A leucine exposed on a helix of arsenate reductase, the target, lay at the centre of the site, flanked by a phenylalanine and by loops bearing both hydrophobic and charged side chains. The binder was a nanobody of 123 residues.

Target sequence: MANYVYYHNPRCTKSRQGLAFLTENNIQVDIKEYLRVPFETNEISNLLQALGFQSAINMVRIKESEFTESGLTKTSSNSDIINAITLFPKLLERPILTNGEHAAIGRPLENIQKLVGL

Starting nanobody: EVQLVESGGGLVKPGGSLRLSCAASGRTDTIYPLAWFRQAPGKEREFVSAIDRKDNTTYADSVKGRFTISRDNAKNSLYLQMNSLRAEDTAVYYCAAEAYDLDSPDNELHVYWGQGTLVTVSS

Co-folded model of the target and the binder:
């Protein structure tokens, strides 16, 4: 049984494409519709670590209105960004596949393909 | 409809204390007042403190040790105890709450803001 979690937005074309790829290749994932289920404590911090980004800005959708509403800028600290994503889930770039230790944003989809060894 | 009402702001001297309150009304079974933000004149809104649904707390570095967030689930209210106030704490303080949008077929979480309460720290 695979231990993957897939951060999914059904209204996002890239997110649907990534899930279709995983399904077609028989990759079992636990789907998290993160716009409907609140993030748990440390979840975003752990995801940042698994993504391997030095700056959390790289996991943010900066074009969302919540970016400015929450007071974020491109130079915000990782702590501020993590807190903002936790409170404003729309800020999270998607899709994301994680196995707990490593994660990839499916932009492009090849990032997810590499994570699962395809 | 979710409504948030902040109170407890006012004028205070440096070193003083204030306690802010945020009361949520409407669909109380889905409303979680969770966070305080503030906005000083001419500045971006900034995070102050949050408390999650399991009562874990987070603070901006600038307020750690001076501010304490708490929640009363029975009253569906959020509080911010502000001690050792400084001039740079002068701002409009906003409460933020999560609620499910039950009118949406997607039943997505949305964040609602209060109207704010002014805190002025001045001699």
């Amino acid at each position: 049984m695979a231990n993957y979690v897939y951060y999914h937005n059904p209204r996002c074309t890239k997110s649907r494409q990534g899930l279709a790829f995983l399904t077609e290749n028989n990759i079992q994932v636990d789907i998290k519709e993160y716009l409907r289920v609140p993030f748990e404590t440390n979840e975003i911090s752990n995801l940042l670590q698994a993504l391997g980004f030095q700056s959390a800005i790289n996991m943010v959708r900066i074009k969302e209105s919540e970016f400015t509403e929450s007071g974020l800028t491109k130079t915000s600290s990782n702590s501020d960004i993590i807190n903002a994503i936790t409170l404003f889930p729309k800020l999270l770039e998607r899709p994301i596949l994680t196995n707990g230790e490593h994660a990839a944003i499916g932009r492009p989809l090849e990032n997810i393909q590499k994570l699962v060894g395809l | 409809e979710v409504q948030l009402v902040e109170s407890g702001g006012g004028l205070v001297k440096p070193g003083g204390s204030l306690r802010l309150s945020c009361a949520a009304s409407g669909r109380t079974d889905t409303i979680y007042p969770l966070a305080w933000f503030r906005q000083a004149p001419g500045k971006e809104r900034e995070f102050v403190s949050a408390i999650d649904r399991k009562d874990n707390t987070t603070y901006a570095d600038s307020v750690k040790g001076r501010f304490t967030i708490s929640r009363d689930n029975a009253k569906n209210s959020l509080y911010l105890q502000m001690n050792s106030l400084r001039a740079e704490d002068t701002a409009v303080y906003y409460c933020a709450a999560e609620a499910y949008d039950l009118d949406s077929p997607d039943n997505e979480l949305h964040v609602y803001w209060g109207q704010g309460t002014l805190v002025t720290v001045s001699s």

All structures and effects on binding were computed rather than measured, and are at best plausible estimates. Residues are numbered sequentially along each chain, not by an antibody convention.

Initially, binder Ala35, Phe37 and Phe47 surrounded that leucine, target Leu87, while binder Val111 and Trp113 rested on target Phe88. CDR2 lay against target Pro38 and Thr41, and CDR3 reached target Arg11, Leu35 and Arg36.

## p.Thr58His

With p.Thr58His in CDR2, binding was expected to stay level with that of the starting design. Threonine had only grazed target Asn83, whereas the larger histidine packed against it. The closer contact brought no evident benefit, and threonine was retained.

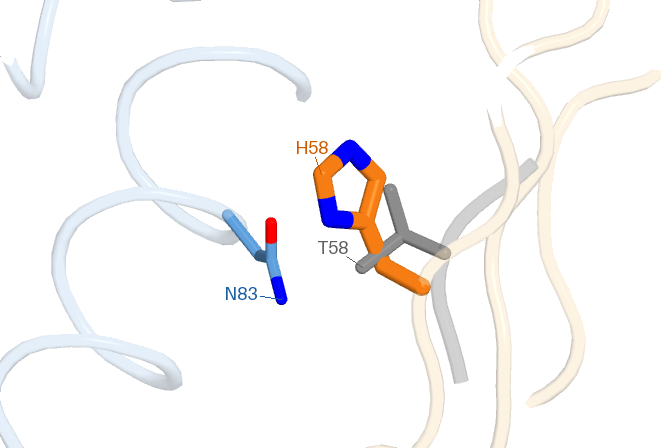
The p.Thr58His mutation beside target Asn83, with the old side chain in gray, the new in orange and the target in blue. Only one of the repeated predictions is pictured each time, with dashes for its possible hydrogen bonds; the text counts only contacts that most of the models share.

## p.Tyr32Lys

Carrying p.Tyr32Lys in CDR1, the nanobody was predicted to grip the target less well. The tyrosine had no consistent target contact at this stage, and the variant could not be placed reliably, so contacts did not explain the loss. The mutation was set aside.

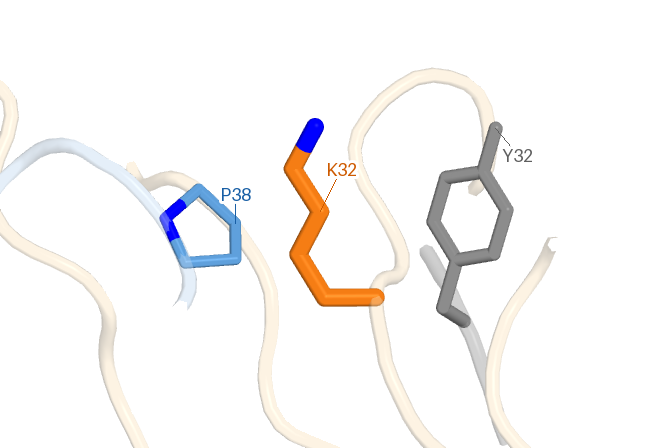
The p.Tyr32Lys variant laid onto the earlier pose, near target Pro38.

## p.Pro33Ile

In the p.Pro33Ile variant, modelled recognition of the target was far better. The CDR1 proline had lacked a stable partner, but isoleucine packed against target Leu87. Elsewhere, binder Glu44 met target Thr73, binder Arg45 hydrogen-bonded to the backbone of target Glu69, and binder Tyr100 settled on target Pro38. Covering the exposed leucine with a branched hydrocarbon probably helped, although removing proline may also have relaxed the loop. This became the working design.

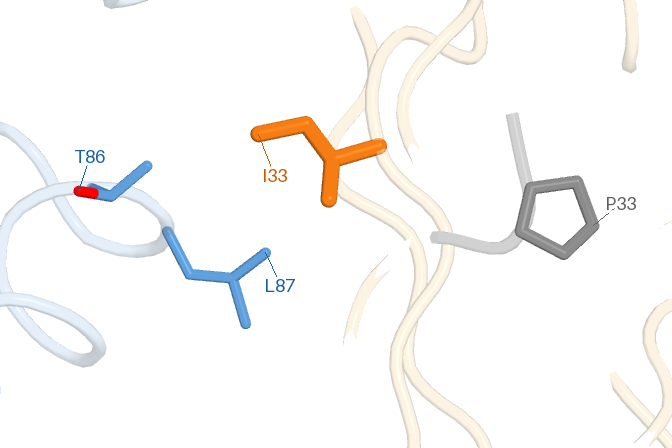
The p.Pro33Ile mutation beside target Thr86 and Leu87, with the old binder laid onto the new pose.

## p.Thr58Ala + p.Val111Ala

Under p.Thr58Ala + p.Val111Ala, predicted affinity fell steeply. Val111 in CDR3 had covered target Leu87 and Phe88, while Thr58 in CDR2 only brushed target Asn83. No dependable arrangement emerged for the variant, which was discarded. Loss of the valine's hydrophobic bulk seemed the likelier cause, but neither mutation was examined alone.

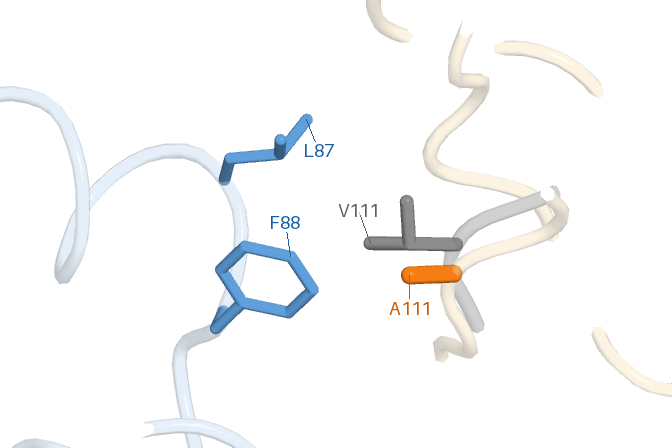
The p.Val111Ala mutation beside target Leu87 and Phe88.

## p.Tyr100Leu

Once p.Tyr100Leu was introduced in CDR3, binding was expected to increase greatly over the working design. Tyrosine had lain on target Pro38, whereas leucine only skimmed target Arg36. Binder Leu109 gained packing against that arginine, and binder Glu44 left target Thr73. Since the new side chain touched so little, the benefit may have come from letting CDR3 seat differently without the bulky ring. The mutation was carried forward.

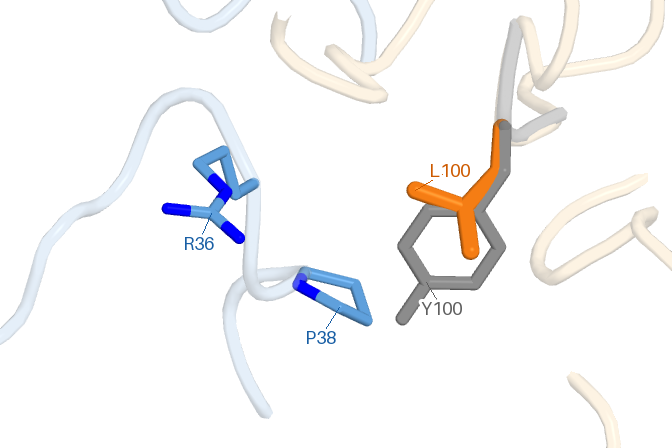
The p.Tyr100Leu mutation with target Arg36 and Pro38.

## p.Leu109Thr

With p.Leu109Thr in CDR3, the computed grip on the target weakened. Leucine had packed among target Leu35, Arg36, Pro38 and Pro89. Threonine preserved the main-chain hydrogen bond to target Leu35 but lost that packing, suggesting that a short, polar side chain could not fill the space. Leucine stayed.

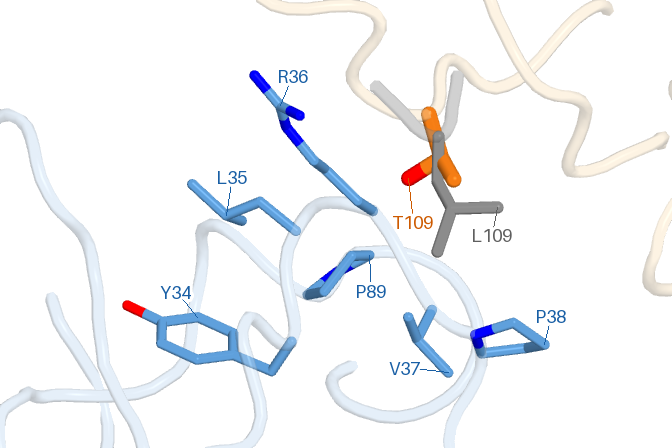
The p.Leu109Thr mutation among target residues Tyr34 to Pro38 and Pro89.

## p.Asn107Asp

In the p.Asn107Asp variant, recognition was predicted to be poorer. At this CDR3 position, both side chains made only glancing contact with target Arg36, and the added negative charge formed no salt bridge with it. The contacts left the decline unexplained, and asparagine was kept.

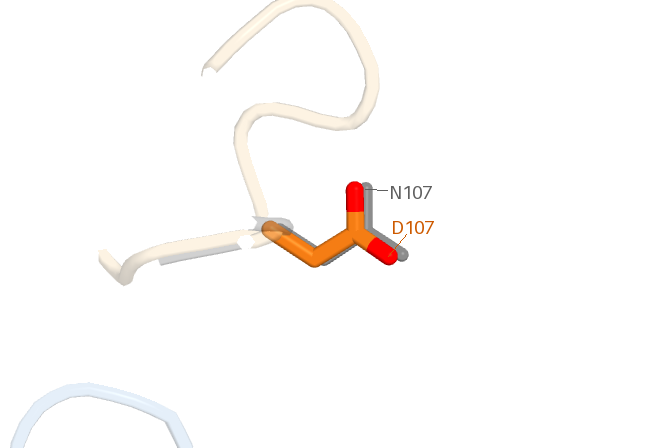
The p.Asn107Asp mutation, with no target residue near enough to be drawn.

## p.Tyr32Ile

Under p.Tyr32Ile, modelled affinity moved downward. In the working design, Tyr32 of CDR1 now rested on target Pro38, and isoleucine touched the same residue. Aromatic rings stack favourably on proline, so the branched replacement may have been a poorer match. It was not adopted.

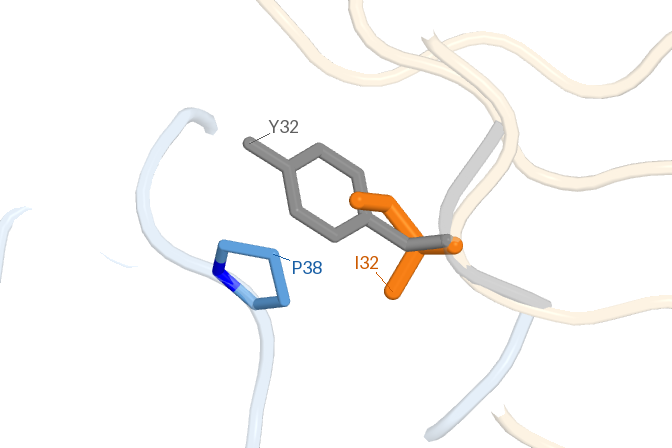
The p.Tyr32Ile mutation next to target Pro38.

## p.Tyr32Leu

For p.Tyr32Leu, binding was expected to decrease sharply relative to the working design. Leucine also maintained contact with target Pro38, again implying that hydrophobicity alone could not replace the tyrosine, which was retained. The contacts did not show why leucine cost more than isoleucine.

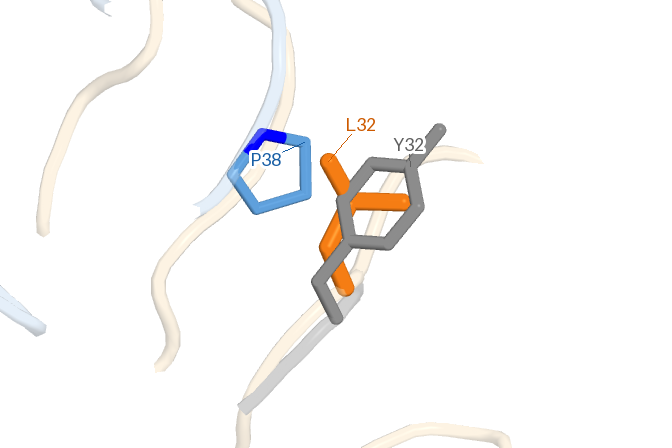
The p.Tyr32Leu mutation next to target Pro38.

## p.Leu109Ile

With p.Leu109Ile, the nanobody was predicted to hold the target less firmly. Isoleucine kept the backbone hydrogen bond to target Leu35 and all of leucine's packing partners. Like threonine, however, it branches next to the main chain, a shape that may have suited this part of CDR3 less well. The working design was unchanged.

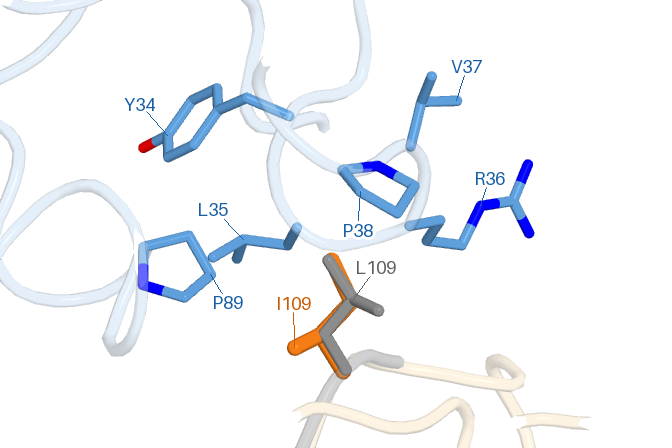
The p.Leu109Ile mutation among target residues Tyr34 to Pro38 and Pro89.

## p.Glu108Leu

In the p.Glu108Leu variant, computed recognition was intact. The CDR3 glutamate had formed a salt bridge with target Arg11 and leaned on target Leu35, and leucine preserved only the latter contact. Either the charge pair contributed little or hydrophobic packing may have compensated for it. Glutamate remained in place.

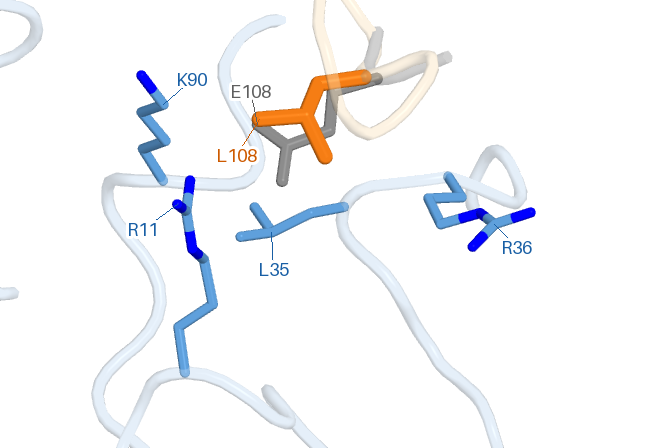
The p.Glu108Leu mutation with target Arg11, Leu35, Arg36 and Lys90.

## p.Thr58Asp

Under p.Thr58Asp, predicted affinity declined, and the variant was dropped. Aspartate turned the marginal contact between CDR2 and target Asn83 into a hydrogen bond. Partly removing a carboxylate from water may have cost more than the bond returned, a penalty that the tolerated histidine would largely have escaped.

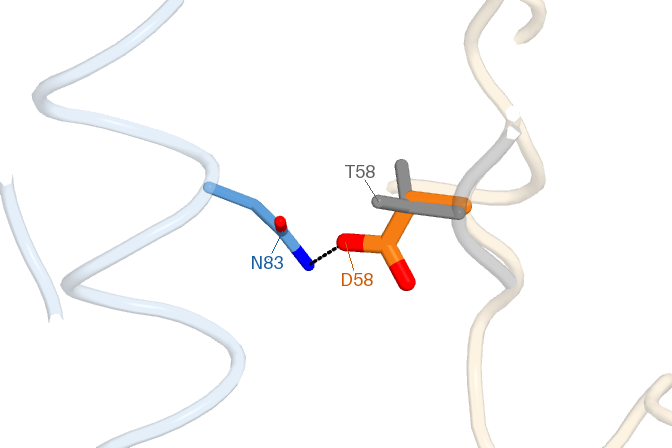
The p.Thr58Asp mutation beside target Asn83.

## p.Asn56Thr

Once p.Asn56Thr was made in CDR2, binding was expected to remain about level with the working design. Asparagine had both packed against target Thr41 and hydrogen-bonded to it, whereas threonine only packed. The bond therefore appeared dispensable, but with no gain the mutation was not kept.

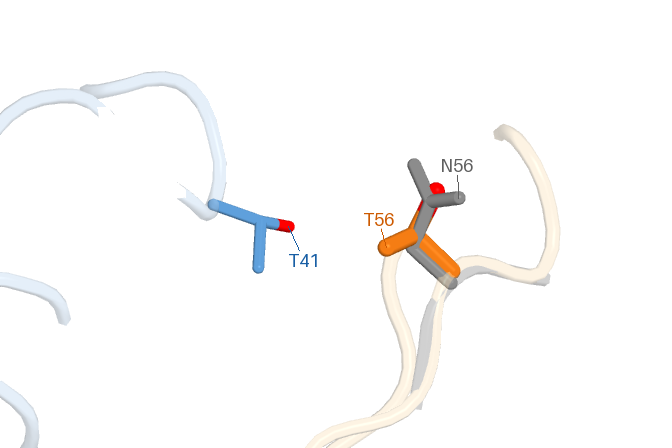
The p.Asn56Thr mutation beside target Thr41.

## p.Glu98Gln + p.Asp106Glu

With p.Glu98Gln + p.Asp106Glu, both in CDR3, the modelled grip improved, and the pair entered the working design. Binder Glu98 had rested against target Leu87, while glutamine hydrogen-bonded to the backbone of target Thr86 and Leu87. An amide can donate to carbonyl oxygens, which a carboxylate cannot. Binder Asp106 had made a salt bridge with target Arg11 and a backbone hydrogen bond to target Arg36, whereas glutamate simply packed against Arg11. Glutamine offered the readier explanation, but the contributions were not separated.

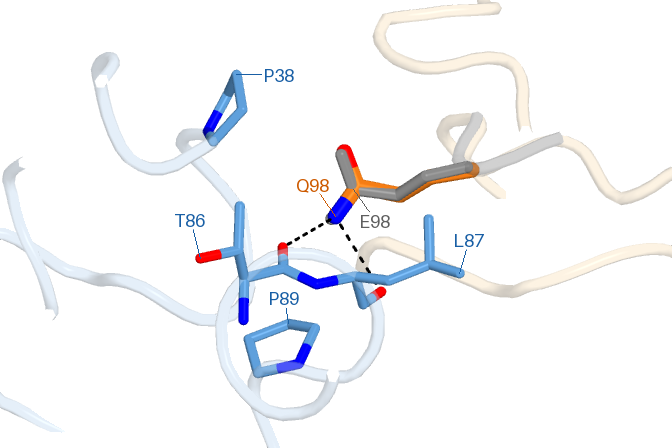
The p.Glu98Gln mutation with target Pro38, Thr86, Leu87 and Pro89.

## p.Lys54Arg

In the p.Lys54Arg variant, predicted recognition was essentially unchanged. Both residues formed a salt bridge from CDR2 to target Glu40, so either positive side chain seemed adequate. Lysine was retained.

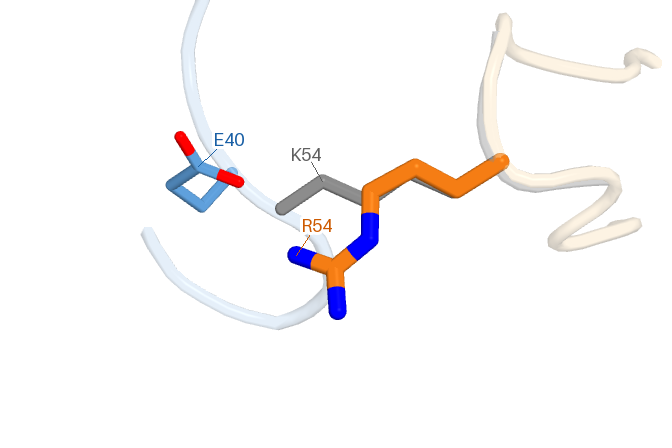
The p.Lys54Arg mutation beside target Glu40.

## p.Ala35His + p.Gln98Leu

Under p.Ala35His + p.Gln98Leu, computed affinity dropped far below that of the working design. Histidine in CDR1 pressed on target Leu87, which alanine had scarcely reached. In CDR3, leucine exchanged glutamine's hydrogen bonds for packing against target Pro89.

The surrounding interface also shifted. Binder Phe37 gained contact with target Ser70 and Phe88, and binder Phe47 moved from target Asn83 to Leu87. Binder Asp52 lost its hydrogen bond to target Thr41, and binder Lys54 its salt bridge with target Glu40. Crowding by histidine, loss of the amide, or both may have been responsible. Neither mutation was kept.

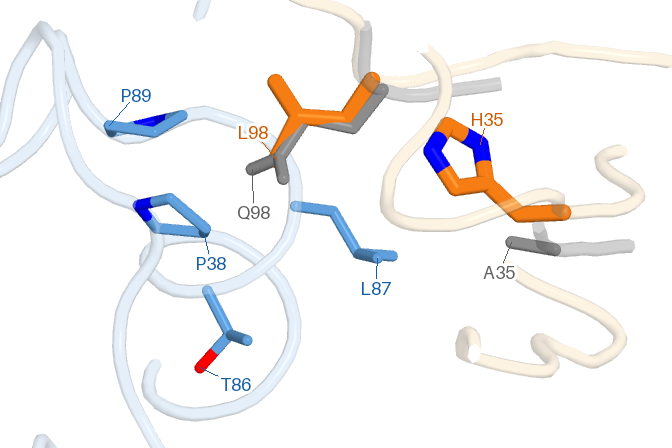
The p.Ala35His + p.Gln98Leu mutations with target Pro38, Thr86, Leu87 and Pro89.

## The final design and the site's preferences

The best design overall carried p.Pro33Ile + p.Glu98Gln + p.Tyr100Leu + p.Asp106Glu. It was predicted to bind far better than the starting nanobody, and its interface was modelled with confidence.

Final nanobody: EVQLVESGGGLVKPGGSLRLSCAASGRTDTIYILAWFRQAPGKEREFVSAIDRKDNTTYADSVKGRFTISRDNAKNSLYLQMNSLRAEDTAVYYCAAQALDLDSPENELHVYWGQGTLVTVSS

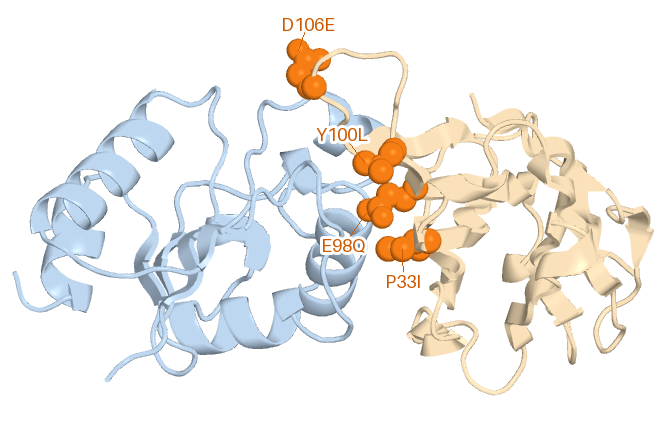
The whole final complex, with the target in pale blue, the binder in pale orange and side chains that differ from the start as orange spheres.

The predictions favoured hydrophobic cover over target Leu87 and Phe88, supplied by binder Ile33, Phe37, Val111 and Trp113. Along the target loop from Leu35 to Pro38, they preferred tyrosine at binder position 32 and leucine at 109, with leucine rather than tyrosine at 100. They also favoured binder Gln98, bonded to the target backbone, in combination with Glu106. Binder positions 54, 56 and 108 were more forgiving, each accepting a replacement that preserved its charge pairing or its packing.

The changes to avoid in the binder, by the same predictions, were lysine or aliphatic residues at 32, β-branched residues at 109, and aspartate at 58 or 107. Also disfavoured were paired alanines at 58 and 111, and histidine at 35 combined with leucine at 98, where extra packing came at the expense of polar contacts.